Reshaping a nanobody against a mycobacterial DUF222 protein

The binder covers a mostly helical surface on a DUF222 domain-containing protein from Mycobacteriaceae. The patch takes in a helix near the end of the chain, part of an earlier helix and a loop between them, mixing hydrophobic and polar side chains.

Target sequence: MSSNKKQVIAALDAAEASYRQLAALPLEALTRPEKTELLKRLGEIDKKMVALDRRLIGQLITQDDPAMFGWTSWADVLSRRLRISPGEAQKRIAEAMSA

Starting nanobody: DVQLVESGGGLVQPGGSLRLSCAASESIASIDLMAWYRQGPGEQRELVAVIFDSGTTFYADSVKGRFTISRDNAKNMVYLLMSNLRPEDTAVYYCNRSRRGPWGQGTQVTVSS

In silico complex, binder last:
């Protein structure tokens, strides 16, 4: 358990470091084809991150109860924890249930 | 534990309609969401529709515009109104709080000409 938690945290730290490096680059210097390829690659990464997010939401709603987090609904749990609207939380819950 | 019993399935022709019912043994007013799933022959169980305690609904793309989920908290019932049925809708339909078991026996819907 603690070993798995440490691995997850390290992976998140590495992802944040990669983001900071990319965000600091002078992207205006890219050619039009290079910008287009970057947009494509970023979109692919985003889809993978969304898929991971939905998998975790699906695990929570299948294995736990919102009352364990002090709330009456998963929409309230997610809305508060992720700082998103209740409507966006419901959309993510429905998508997680579809996976 | 809340017991859920599905009913209302049957044999219908393409283009027909059915209304499925899910009777709960206890109050559903405090349950944050209820859902219908279905499982066709040789297929995995898939989500059909969700209704939240707020009344907000979501539908699988394959059923949008044809199916309507609703809930009646006073009667402890959840419904699935199915319209313009297609052979692809043939499945056993299940009611559940989420993907969480235990699953009921379901109700068979068969759409054939």
């Amino acid at each position: 358990m603690s070993s798995n938690k440490k691995q997850v945290i390290a992976a998140l730290d590495a992802a944040e470091a990669s983001y900071r490096q990319l965000a600091a680059l002078p992207l205006e210097a890219l050619t039009r084809p290079e910008k287009t390829e970057l947009l494509k690659r970023l979109g692919e990464i985003d889809k993978k991150m969304v898929a991971l997010d939905r998998r975790l939401i699906g695990q929570l709603i299948t294995q736990d109860d919102p009352a364990m987090f002090g709330w009456t609904s998963w929409a309230d749990v997610l809305s508060r924890r992720l700082r998103i609207s209740p409507g966006e939380a419901q959309k993510r819950i429905a998508e997680a249930m579809s996976a | 534990d809340v017991q859920l019993v599905e009913s209302g399935g049957g044999l219908v022709q393409p283009g027909g309609s059915l209304r499925l019912s899910c009777a709960a043994s206890e109050s559903i007013a405090s349950i944050d969401l209820m859902a219908w799933y279905r499982q066709g022959p040789g297929e995995q169980r898939e989500l059909v529709a969700v209704i939240f305690d707020s009344g907000t609904t979501f539908y699988a793309d394959s059923v949008k515009g044809r199916f309507t989920i609703s809930r009646d908290n006073a009667k402890n019932m959840v419904y699935l109104l199915m319209s313009n049925l297609r052979p692809e809708d043939t499945a056993v339909y299940y009611c559940n709080r989420s993907r969480r078991g235990p699953w009921g026996q379901g109700t068979q819907v068969t759409v054939s000409s």

All structures and outcomes here are computed rather than measured, so real binding may differ. Numbering runs sequentially along each chain, without an antibody scheme. Substitutions are always in the binder, and each round modifies the working design, the best one so far.

Problem: Round 1 makes L33Y, F58L and R97H. Binder L33 rests on target M97, F58 lies against target A94, and R97 grazes target D65. Does this improve the predicted fit?

Solution: No, predicted binding worsens greatly. The model cannot place the variant reliably, so there are no new contacts to explain why. The starting design stays.

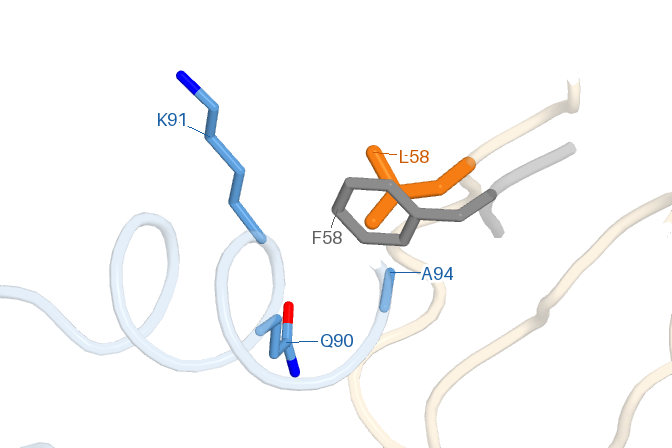
F58L near target Q90, K91 and A94, with the old side chain gray, the new one orange and target residues blue. Throughout, dashed lines are the polar contacts of just the one model drawn; only those that persist from model to model count as bonds in the text.

Problem: Round 2 tries S54D and S98N. Binder S54 hydrogen-bonds to target Q90, while binder S98 brushes target I61 and M97. Is the variant predicted to bind more tightly or more loosely?

Solution: More tightly, the model says, and both substitutions carry forward. D54 keeps the bond to target Q90, and N98 lightly touches target T62. Aspartate may be the better hydrogen-bond acceptor, but neither change is tested alone.

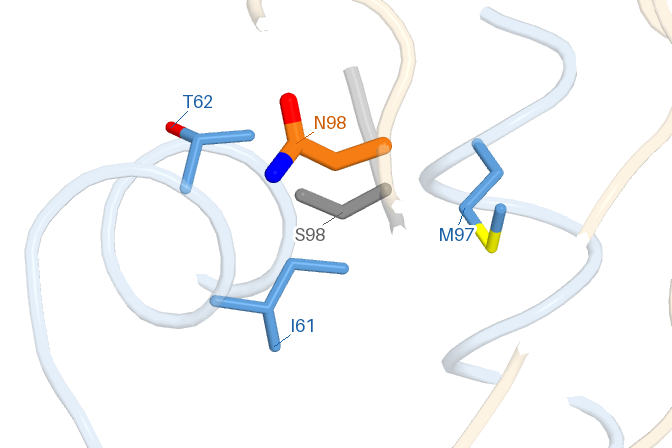
S98N beside target I61, T62 and M97.

Problem: Round 3 pairs F58W with R99M. Binder F58 now meets target Q90, K91 and A94, while R99 leans on target M97 and hydrogen-bonds to the backbone of target A99. Which way does predicted affinity move?

Solution: Sharply downward in the model, and the pair is set aside. With no trustworthy placement, the contacts offer no explanation.

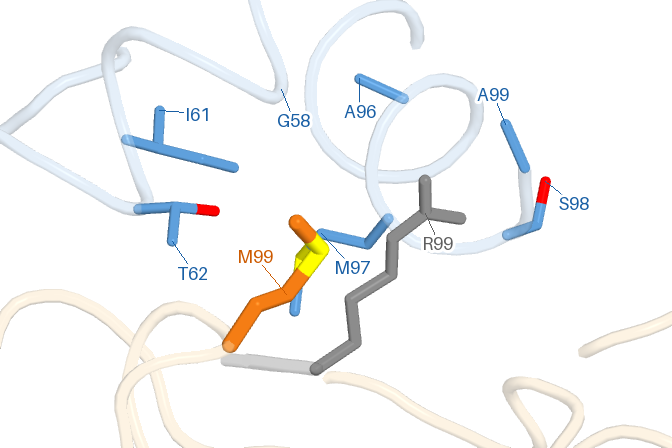
R99M among target I61, M97 and A99.

Problem: Round 4 makes D32Q and L33I in CDR1. Binder D32 sits against target S73 and hydrogen-bonds to the backbone of target W74, while L33 touches target M97. Does modelled complementarity improve?

Solution: No, predicted binding is about the same, so the working design stands. Q32 still meets target S73 but bonds to the backbone of target T72 instead, and I33 keeps target M97. Similar contacts probably replace the old ones.

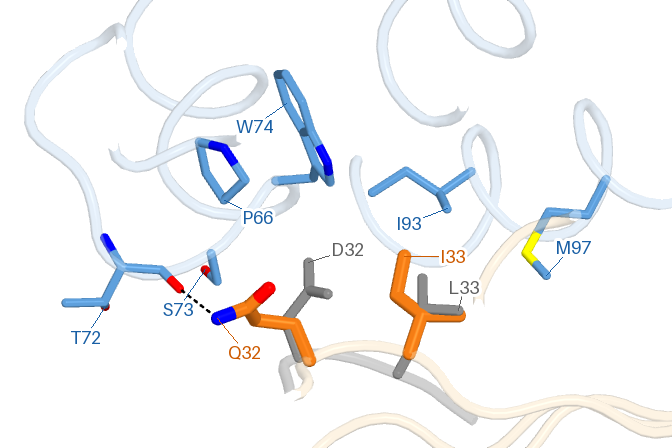
D32Q and L33I with target T72, S73, W74 and M97.

Problem: Round 5 introduces L33F and F52M. Binder L33 contacts target M97, and F52 covers target Q90 and I93. Should we expect a tighter or a looser binder?

Solution: Much looser, by prediction, with no dependable binding arrangement. A ring may fit poorly at 33, or be missed at 52. Neither substitution is kept.

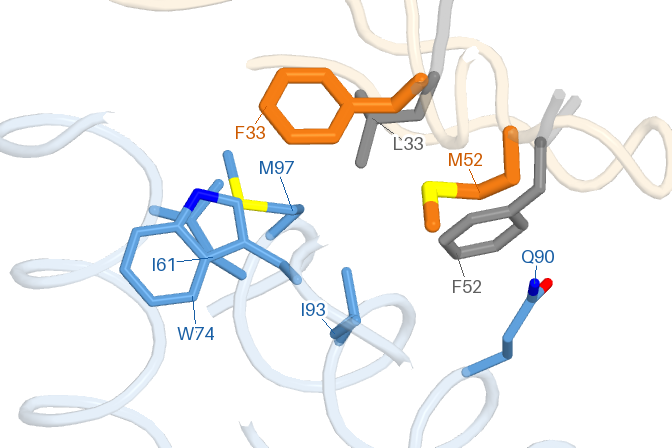
L33F and F52M near target Q90, I93 and M97.

Problem: Round 6 combines L33I, F58W and R99M. Binder L33 and R99 both meet target M97, R99 also bonds to target A99, and F58 spans target Q90, K91 and A94. In which direction does predicted affinity shift?

Solution: Upward, according to the model, and all three join the working design. I33 holds target M97, W58 rests on target A94, and M99 reaches target I61 and M97, a hydrophobic pair that plausibly suits methionine. Only L33I separates this variant from round 3, yet it brought no evident gain in round 4, so the substitutions seem to depend on one another.

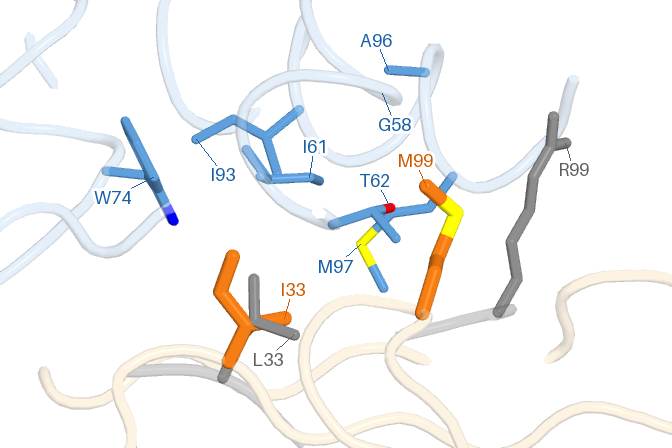
R99M and L33I around target I61, W74 and M97.

Problem: Round 7 tests V50M, F52S and M99F. Binder V50 touches target M97, F52 lies over target Q90 and I93, and M99 meets target I61 and M97. Do these improve the computed fit?

Solution: No, predicted binding is far worse, and the variant is dropped. Its position is uncertain, but serine presumably leaves target I93 exposed, while the larger side chains may crowd target M97.

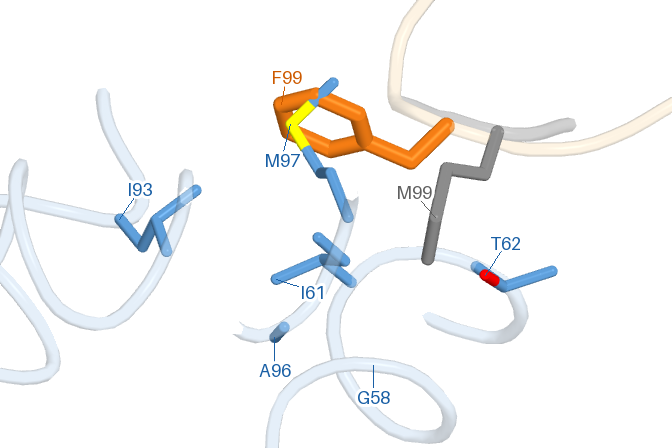
M99F near target I61 and M97, with the variant laid onto the earlier design's pose.

Problem: Round 8 makes D32W, T56Y and R100H. Binder D32 engages target S73 and the W74 backbone, T56 touches target Q90, and R100 contacts target T62 and forms a salt bridge with target D65. Is predicted binding tighter or looser?

Solution: Far looser in the model, so nothing is kept. W32 spreads across target I61, S73, W74 and I93, and W58 picks up target S98. Y56 and H100 stay on target Q90 and T62, respectively. However, the backbone hydrogen bond and salt bridge vanish, and the extra packing apparently cannot compensate.

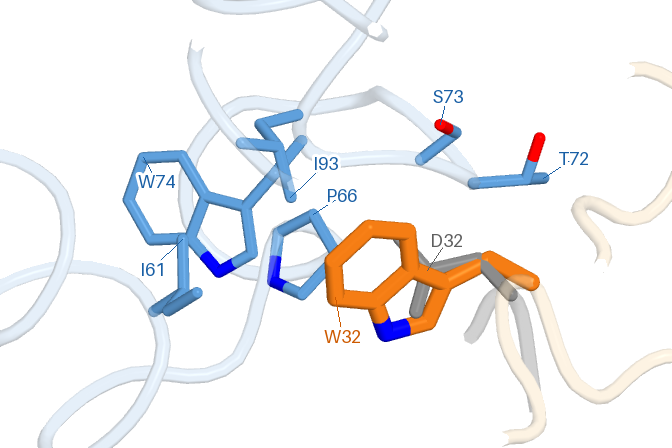
D32W beside target I61, S73, W74 and I93.

Problem: Round 9 brings M34L and D53Q. Binder M34 has no consistent target contact, and D53 only skims target T72 and S73. Where does predicted affinity go?

Solution: The model moves it upward, and both substitutions are adopted. Their own contacts are unchanged, but binder I33 gains target I61, and R100 gains a hydrogen bond to that residue's backbone. The effect looks indirect, perhaps a resettling of the loops.

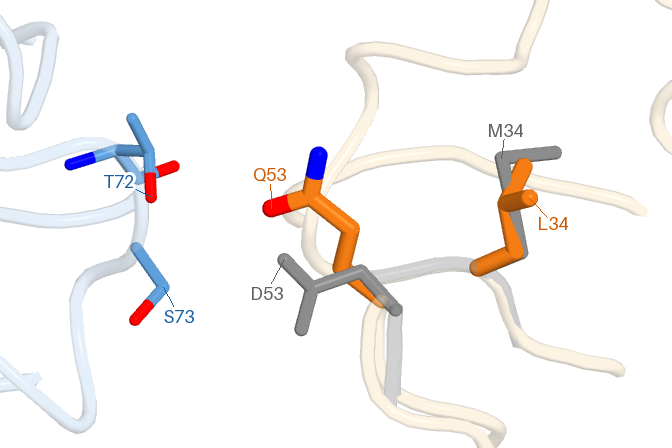
D53Q and M34L, shown with target T72 and S73.

Problem: Round 10 tries D32L and F52L. Binder D32 meets target S73 and bonds to the W74 backbone, while F52 covers target Q90 and I93. Does the modelled interface fit better?

Solution: No, predicted binding deteriorates greatly, and both are discarded. The nanobody sits differently, with both leucines against target A94. Losing a polar anchor and an aromatic ring together may release it from its original position.

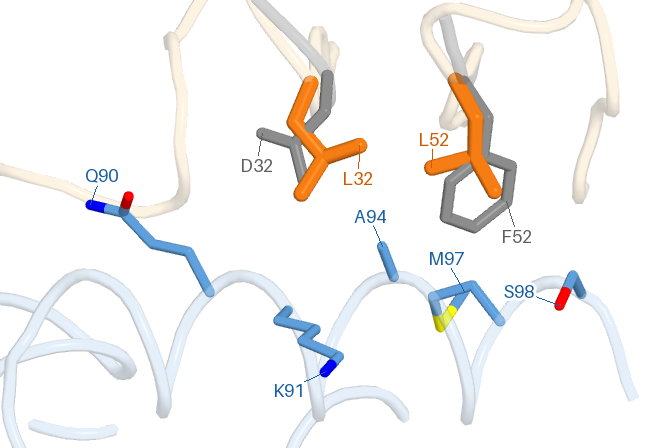
D32L and F52L near target A94, with the old binder laid onto the new pose.

Problem: Round 11 makes Q53D and W58F. Binder Q53 grazes target T72 and S73, and W58 rests on target A94. Is the expected result tighter or looser binding?

Solution: Looser, by prediction, so Q53 and W58 remain. D53 brushes target S73 and F58 regains target Q90 and K91, but binder I33 and R100 lose their links to target I61. Those links arrived in round 9, hinting that Q53 supports them, though W58F clouds the comparison.

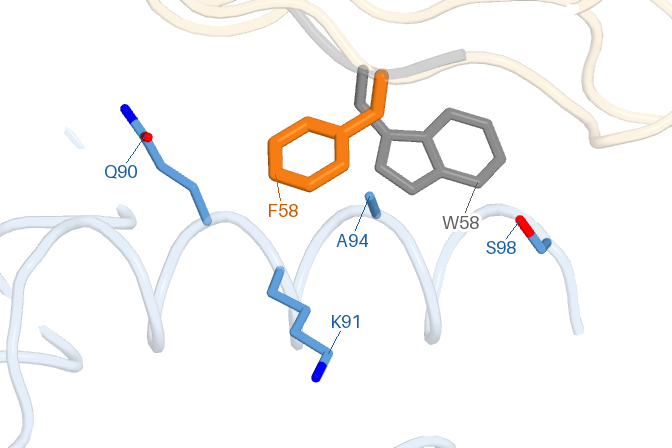
W58F against target Q90, K91 and A94.

Problem: Round 12 pairs I33Y with D54H. Binder I33 nestles against target I61, W74 and M97, and D54 hydrogen-bonds to target Q90. Which way does computed affinity turn?

Solution: Steeply downward in the model, and neither is retained. Y33 loses target W74, while H54 gives up target Q90 and merely skims target T72. Binder M99 gains target T62, but R100 loses its bonds to the target backbone at I61 and D64. The bulkier rings may push the loops out of place.

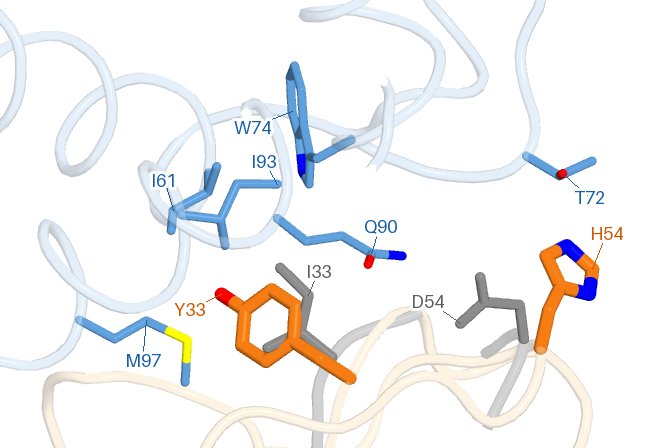
I33Y and D54H with target I61, T72, W74, Q90 and M97.

Problem: Round 13 introduces T56R and M99I. Binder T56 touches target Q90, and M99 stretches across target G58, I61 and M97. Does predicted complementarity improve?

Solution: No, modelled binding is much weaker, leaving the working design unchanged. R56 still meets target Q90, but I99 misses target I61, and R100 again loses its backbone bonds to target I61 and D64. Branched isoleucine may lack methionine's reach, although T56R could also contribute.

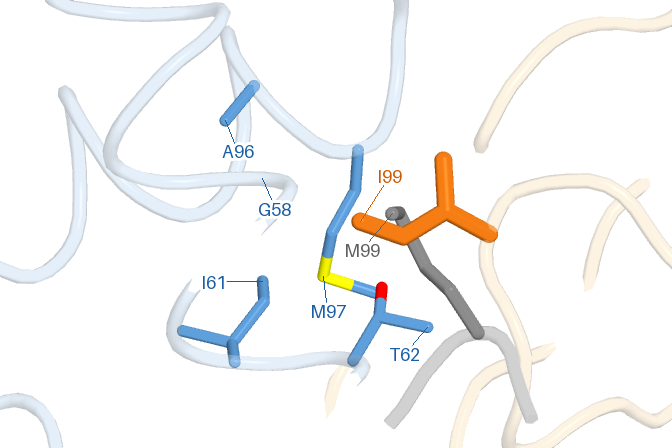
M99I beside target G58, I61 and M97.

Problem: Round 14 makes F52S and M99L. Binder F52 contacts target Q90 and I93, and M99 contacts target G58, I61 and M97. Is this modelled as a tighter or a looser binder?

Solution: A far looser one, by prediction, and it is dropped. No reliable placement emerges. Leucine is the milder change, so suspicion falls on the missing ring at 52.

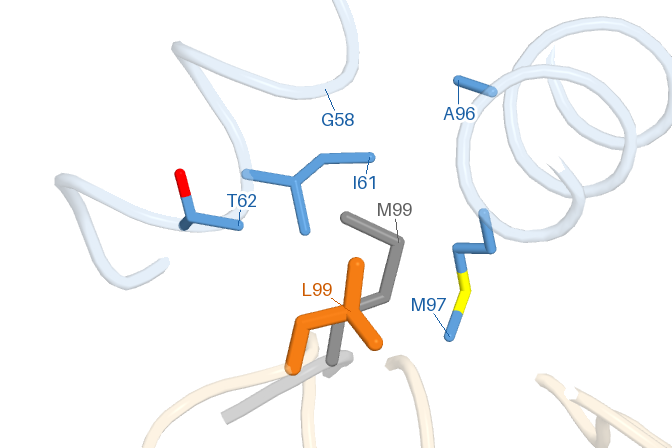
M99L near target G58, I61 and M97.

Problem: Round 15 combines I33P, F52L and M99N. Binder I33 and M99 share target I61 and M97, while F52 lies on target Q90 and I93. How does predicted affinity shift?

Solution: Far downward in the model, which cannot settle on an arrangement, so none is kept. Proline may distort CDR1, leucine lacks a flat ring, and polar asparagine probably suits the hydrophobic patch poorly.

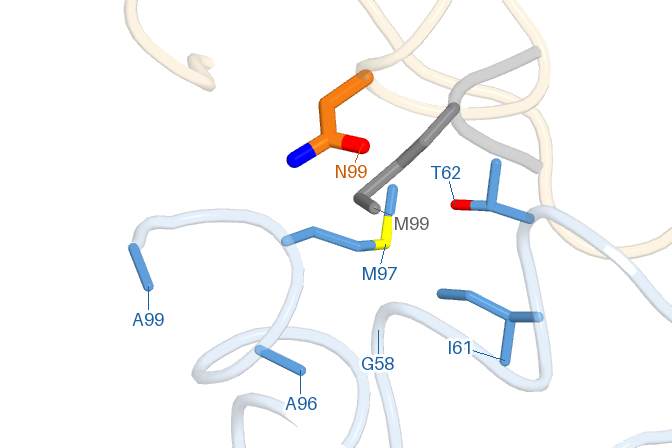
M99N near target G58, I61 and M97, with the variant laid onto the earlier design's pose.

Problem: Round 16 tries F52S and N98L. Binder F52 covers target Q90 and I93, while N98 brushes target I61, T62 and W74. Does the predicted fit improve?

Solution: No, predicted binding falls greatly, and both are rejected. The nanobody's position is again unresolved. Every variant lacking F52 fares this badly, which implicates that ring, although it is never replaced alone.

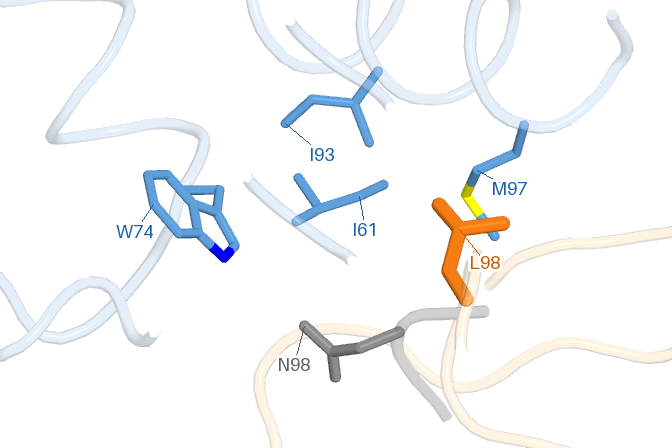
N98L near target I61, W74 and M97, with the variant laid onto the earlier design's pose.

The best design comes from round 9 and carries L33I, M34L, D53Q, S54D, F58W, S98N and R99M. It is predicted to bind far better than the start, with moderate confidence in the modelled interface.

Final nanobody: DVQLVESGGGLVQPGGSLRLSCAASESIASIDILAWYRQGPGEQRELVAVIFQDGTTWYADSVKGRFTISRDNAKNMVYLLMSNLRPEDTAVYYCNRNMRGPWGQGTQVTVSS

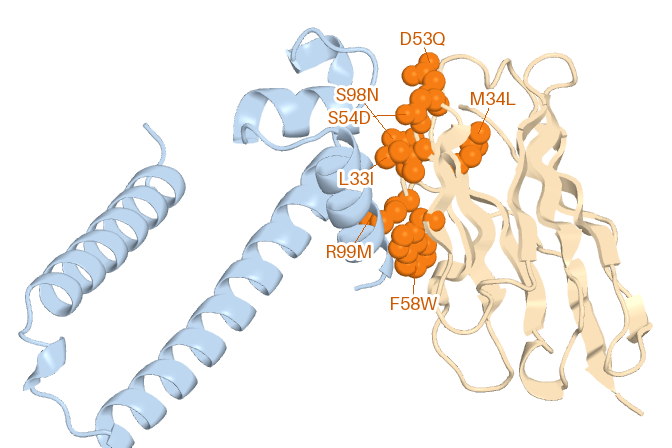
The final complex, with the target pale blue, the binder pale orange and side chains that differ from the start as orange spheres.

The predictions favor hydrophobic coverage of target M97, supplied by binder I33, L47, V50 and M99, with compact isoleucine at 33 and flexible methionine at 99 also reaching target I61. They favor phenylalanine at 52 over target Q90 and I93, and tryptophan at 58 on target A94, provided I33 accompanies the W58 and M99 pair.

Around that core, the model prefers polar anchors: binder D32 to the target W74 backbone, D54 to target Q90 with small T56 alongside, and R100 to the target backbone at I61, T62 and D64. Binder L34, Q53 and N98 may help indirectly. Since the substitutions come in groups, the warnings are inferences: avoid removing F52, putting rings at 33, replacing M99, or trading these polar anchors for hydrophobic bulk.